Client: The target is a DNA repair protein, or one domain of it: MKFNDFLKQHSLREKEILIEGIDEKFTIRQLSMLEQLEIMEKNGIEIQENKDDKISIDFIKKNSNFRKEIILKCLVAPKIDEKTFDNLNQEGLNIIAKVADEILKFTNEVPKQESKGD

The starting minibinder is: SEAMKAEAVSQFGTITVMYESYREKVEWLRKDAGGASAEEEAFLEHLRRYHAQFRRKVEYALS

Computed backbone of the complex, before any changes:
């Protein structure tokens, strides 16, 4: 195995996905572990030992930025900047939520086990 | 409000995807990759607790 092939196999990966109802392919990449930590910390996502179970506007705002950061970092094509993201209507945001879910699944996917015989 | 409830449910969906997919990865690391690092284990516990907190907030909002 050449060293460049080794690096490709052990680096963050990209793939193309299709979202139902959209003809264009999306190209996504994996988040790094550091990126996952940074996105959660930047958006103030933390455990509160407070017993208040009510959902606040502040709680919603912090969590809405979480999805946005995933998209800004990991949607490779079509590339969406912050201005474009902020102008999406609700239908666009629903599609983007599905893309963010696929990025998270891809980030944490495990290698397929190849089975040959017993 | 109803709008806040709907958004909370949507956000909970994303947090659930993150937690469940990461849990599966750590389970694979433990079994098939020689173990998970201390950092990976700590992040899984953080996600588990956050997911539980979020679930309680959604359940309260929908009650």

Consultant: All structures and changes in binding here are predictions, not measurements.

Client: Does M4E+S10E retain, exceed or fall short of the starting design's binding?

Consultant: It is predicted to fall short. Binder E10 keeps the backbone hydrogen bond to target R67 but loses serine's other bond to it. Binder E4 puts a charge against target I57 and I60, probably a poor match for these greasy side chains.

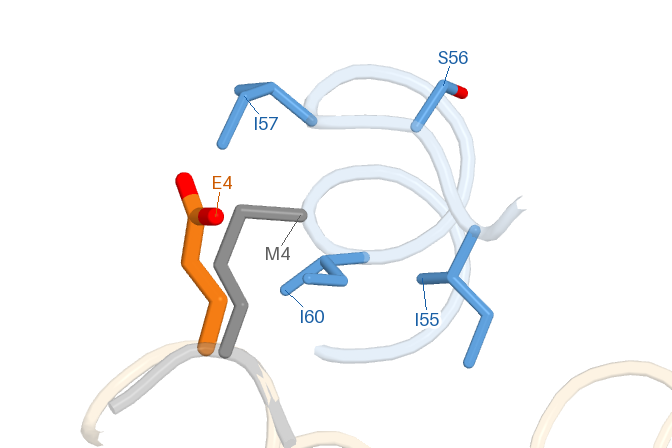
M4E beside target I55, S56, I57 and I60, with the old side chain gray, the new one orange and the target's residues blue. These views use one predicted model apiece and draw its polar contacts as dashes; the description keeps to bonds found in a majority of the models.

Client: Is binding increased, decreased or unchanged by E7I+H46Q+A61Q?

Consultant: Increased, in the prediction, so this becomes the working design. Binder position 7 still rests on target I60, where isoleucine plausibly fits better than charged glutamate. Binder Q46 gives up histidine's packing on target I47, and position 61 still only grazes the target.

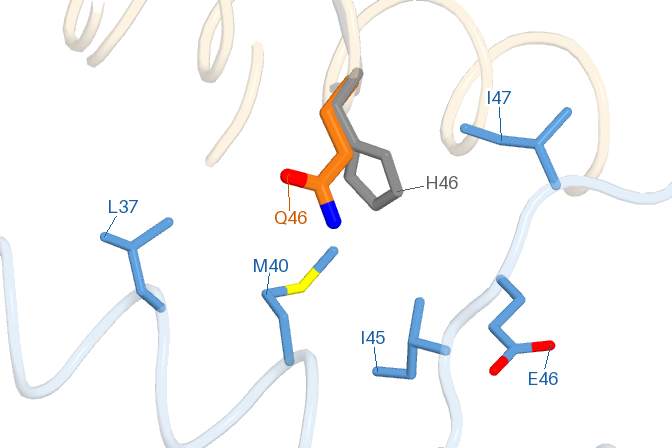
H46Q beside target L37, M40, I45, E46 and I47.

Client: Should I avoid I7K+V17S+F54L?

Consultant: Yes, predicted binding drops sharply. Binder K7 returns a charge to target I60. Binder S17 trades valine's packing on target D101, L104 and K105 for a hydrogen bond to D101, while binder L54 keeps target F59 but loses N63. Lost nonpolar packing may explain the drop.

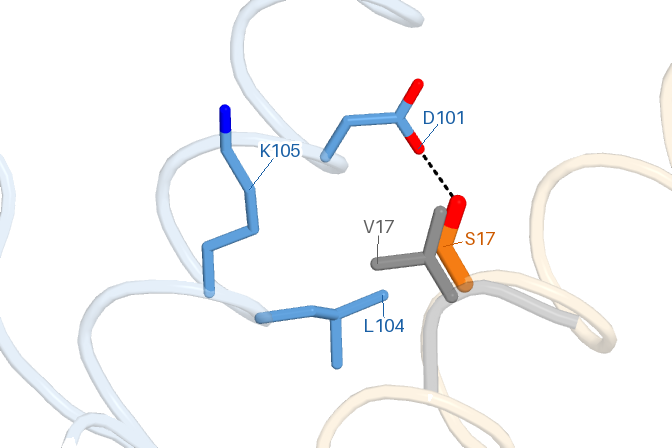
V17S beside target D101, L104 and K105.

Client: Would ordering M4L+E40D+F54A give me a better binder?

Consultant: No, a worse one is expected. In the working design, binder M4 lies across target I55, S56, I57 and I60; the shorter, branched leucine only brushes the last two. Binder A54 loses target N63, and position 40 had little contact to lose.

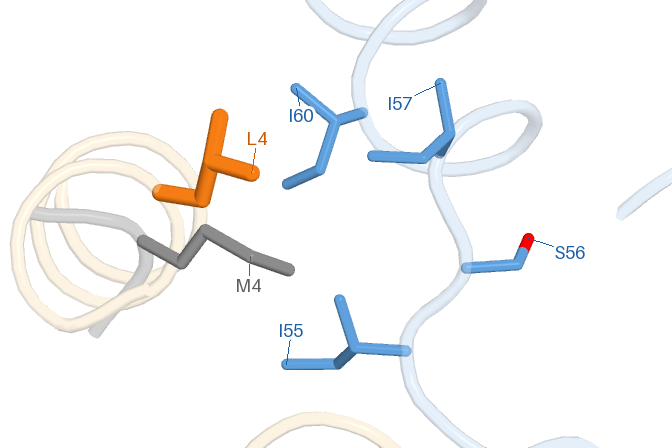
M4L beside target I55, S56, I57 and I60.

Client: W28I+K57Q+Q61L binds about as well as the working design. True or false?

Consultant: False; it is modelled to bind worse. Binder K57 hydrogen-bonds to the backbone of target D52 and lies along D53, I55 and F59; glutamine keeps only F59. Binder I28 touches target V110 but, unlike the broad tryptophan, misses P111. Binder L61 remains peripheral.

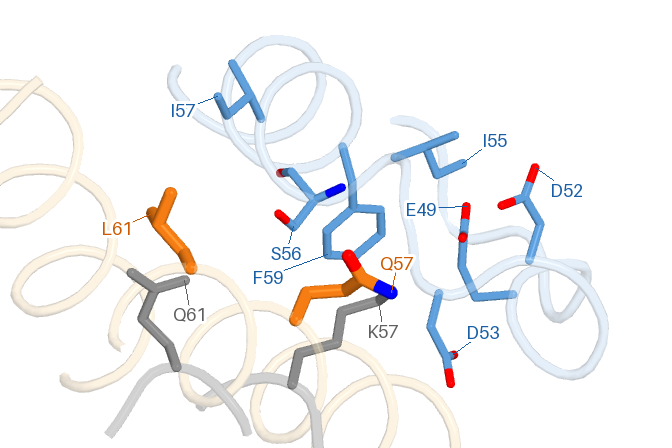
K57Q+Q61L beside target E49, D52, D53, I55, S56, I57 and F59.

Client: Does S10E+Q53F+R56K match, beat or trail the working design?

Consultant: It trails far behind in the prediction. Binder E10 forms a salt bridge with target R67 in place of a serine hydrogen bond, and binder F53 gains packing on target I47 and F59. Binder K56 has no lasting contact, and binder K57 loses target D53. These contacts don't readily explain so large a drop.

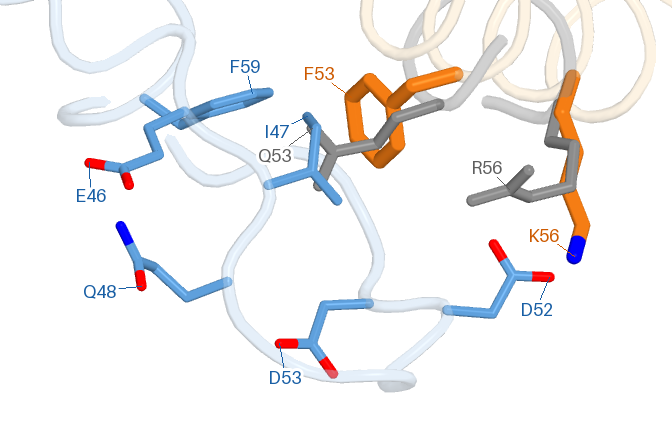
Q53F+R56K beside target E46, I47, Q48, D52, D53 and F59.

Client: How would you classify the effect of M4E+F54L+R56V?

Consultant: Computed binding is decreased. Binder E4 keeps only target I57 from methionine's patch. Binder L54 gains target I47 but loses N63, and binder V56 makes no stable contact. Binder Q11 also loses its hydrogen bond to the backbone of target I60.

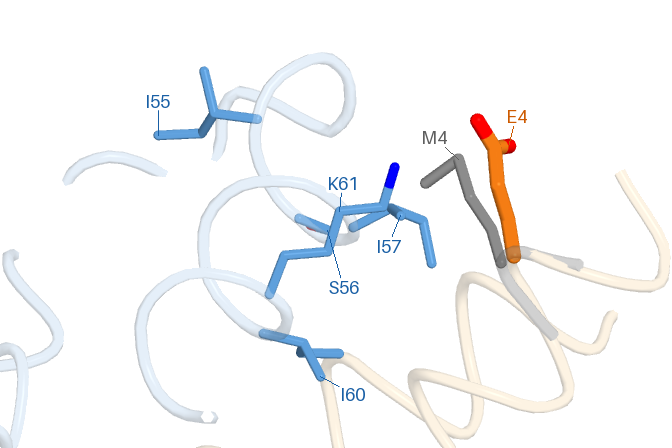
M4E beside target I55, S56, I57, I60 and K61.

Client: Is F43L+K57F one to avoid?

Consultant: Yes, binding is expected to drop. Binder L43 keeps target M33, Q36 and L37 but loses M40. Binder F57 lies against target I55, S56, F59 and I60, but its ring cannot donate lysine's hydrogen bond to the D52 backbone. Binder Y60 also leaves target D53 and K54, suggesting that this loop prefers a polar partner at binder position 57.

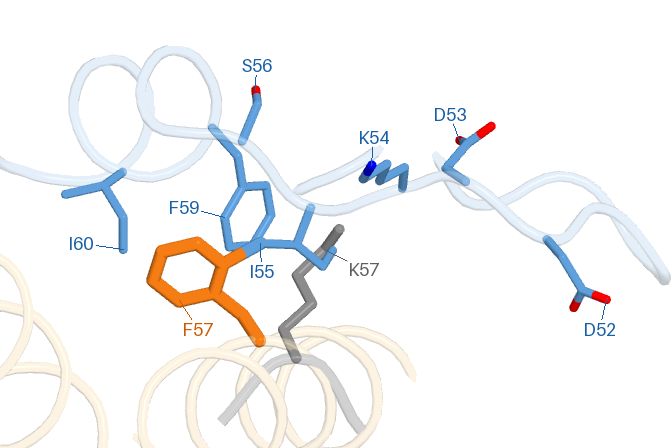
K57F beside target D52, D53, K54, I55, S56, F59 and I60.

Client: Would M18Q+Q46H+Q61A get me a better binder?

Consultant: Yes, by prediction, and it becomes the working design. Binder Q18 gives up target M40 but keeps F66 and L104, and its amide adds a hydrogen bond to target Q36. Binder H46 regains target I47 and bonds to the I45 backbone, while position 61 stays marginal. Positions 46 and 61 are back to their starting residues, so E7I+M18Q alone accounts for the predicted gain over the start.

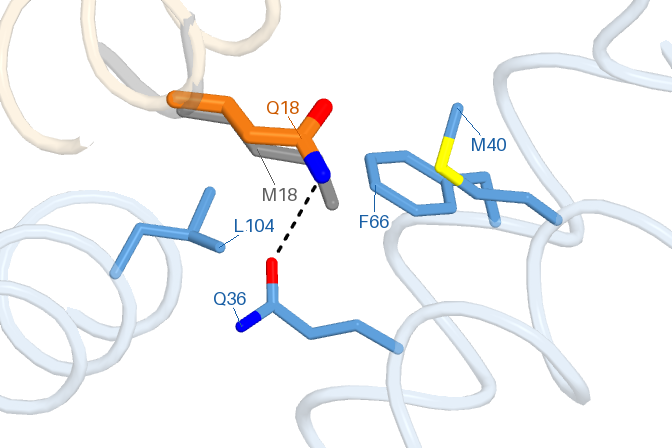
M18Q beside target Q36, M40, F66 and L104.

Client: True or false: S10T+Q53L+Y60T and the working design bind about equally?

Consultant: False; the variant is predicted to bind far worse. Binder T10 loses both hydrogen bonds to target R67, perhaps because its extra methyl fits poorly. Binder L53 cannot make glutamine's bond to the backbone of target Q48 and loses steady contact. Binder T60 keeps target D53 but not K54.

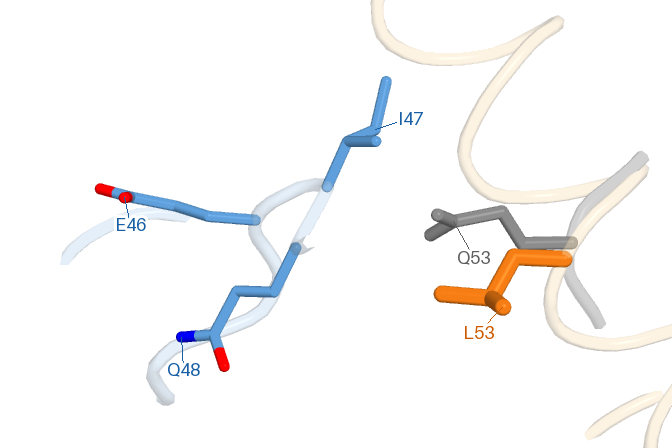
Q53L beside target E46, I47 and Q48.

Client: Does S21R+W28M+R49M retain, exceed or fall short of the working design's binding?

Consultant: It falls far short in the prediction, with no reliable bound arrangement, so its contacts are unknown. In the working design, binder S21 hydrogen-bonds to target N108, binder W28 covers target V110 and P111, and binder R49 lies on target I47. Arginine may be too bulky for serine's place.

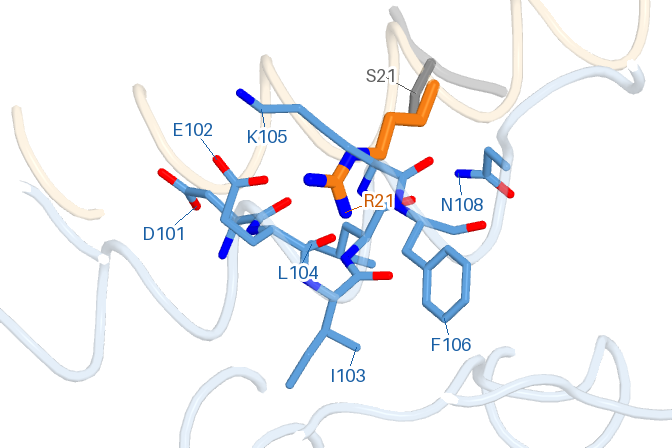
S21R, laid onto the working design's pose, beside target D101, E102, I103, L104, K105, F106 and N108.

Client: Does Q11Y+I15P+F43V increase binding, decrease it or leave it unchanged?

Consultant: Predicted binding decreases greatly, and the binder cannot be placed with confidence. The substitutions remove binder Q11's hydrogen-bonding amide from target I60 and S64, I15 from target F66, and F43's ring from the helix bearing target M33. Proline may also disrupt the binder's first helix.

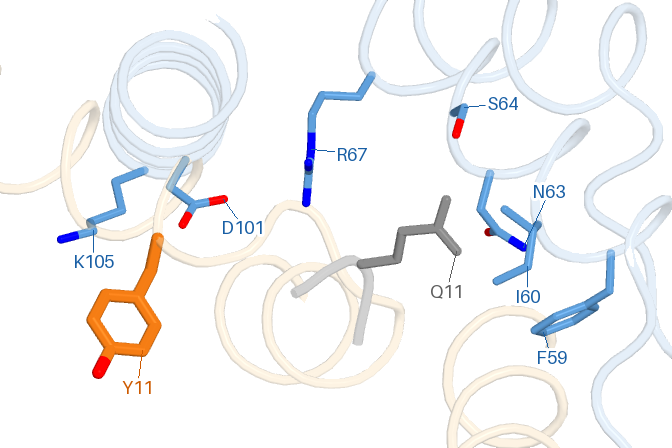
Q11Y, laid onto the working design's pose, beside target F59, I60, N63, S64, R67, D101 and K105.

Client: Should S21D+F43M be avoided?

Consultant: Yes, modelled binding drops steeply. Binder M43 keeps phenylalanine's partners, whereas binder D21 loses target N108 and rests on K105 instead. That casts suspicion on position 21, though binder Q18 also loses its bond to target Q36, and binder Y50 leaves target E46 and I47.

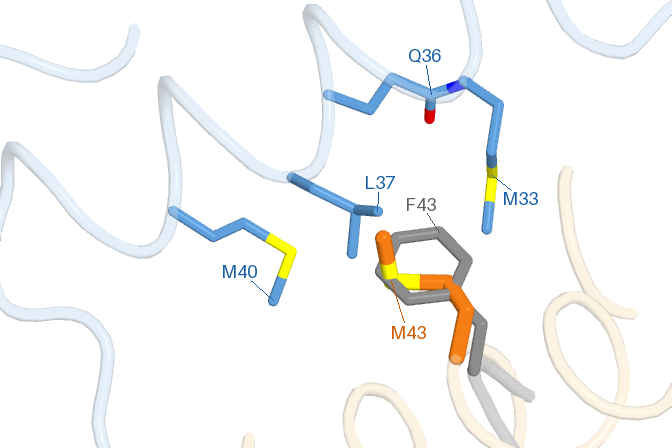
F43M beside target M33, Q36, L37 and M40.

Client: Would ordering S21M+E24Q+K25M improve on what I have?

Consultant: No, expect a much worse binder, with no dependable docked structure. Binder S21 and K25 both meet target N108 in the working design, while E24 only skims target V110. Like arginine and aspartate, methionine at 21 is larger than serine and lacks its hydroxyl, which may matter here.

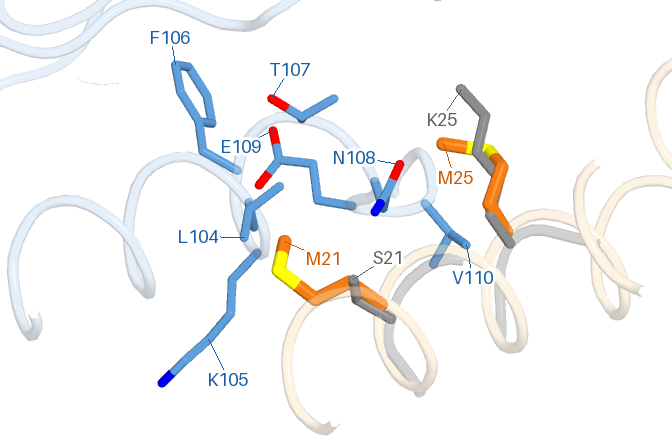
S21M+K25M, laid onto the working design's pose, beside target L104, K105, F106, T107, N108, E109 and V110.

Client: My claim is that I7L+F43Y+Y60W binds about as well as the working design. True or false?

Consultant: False; computed binding is worse. Binder L7 and W60 keep their predecessors' partners. Binder Y43 loses target M40 and hydrogen-bonds to target Q36, while binder Q18 loses its own bond to Q36. The new hydroxyl may simply displace an existing interaction.

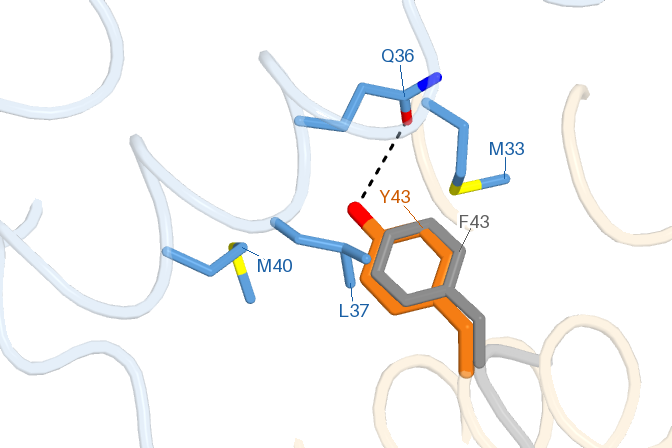
F43Y beside target M33, Q36, L37 and M40.

Client: Does I15F+Y22H match, exceed or fall short of the working design?

Consultant: It is predicted to exceed it and is carried forward. Binder F15 keeps target F66 and extends to I45 and N63, plausibly filling space that isoleucine leaves open. Binder H22 loses target M33 and only brushes N108, so the larger ring at 15 is the likelier, though unproven, cause.

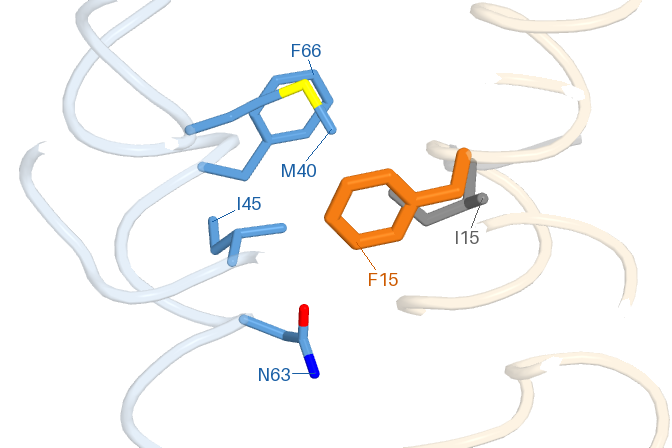
I15F beside target M40, I45, N63 and F66.

Client: Which design is best overall?

Consultant: That one, with E7I+I15F+M18Q+Y22H relative to the start and far better predicted binding: SEAMKAIAVSQFGTFTVQYESHREKVEWLRKDAGGASAEEEAFLEHLRRYHAQFRRKVEYALS

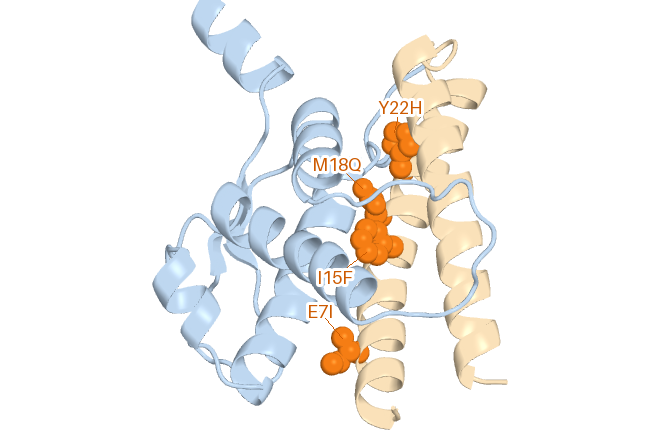
The final complex, with the target pale blue, the binder pale orange and side chains that differ from the start as orange spheres.

Client: What does this target want from a binder?

Consultant: Substitutions come in groups, so individual preferences are inferences. The predictions favor nonpolar binder residues on the target's greasy patches: M4 and I7 near target I60, F15 and F54 around target F66 and F59, V17 on target L104, W28 on target V110 and P111, and F43 on target M33 and L37.

They also favor well-placed hydrogen bonds: binder S10 and T14 to target R67, Q11 to the target I60 backbone, Q18 to target Q36, S21 to target N108, Y50 to target N63, and Q53 and K57 to the backbone of the target's Q48–K54 loop.

They disfavor charges at binder positions 4 and 7, smaller side chains at 28, 43 and 54, larger ones at 10 and 21, nonpolar replacements at 53 and 57, and proline within the first helix.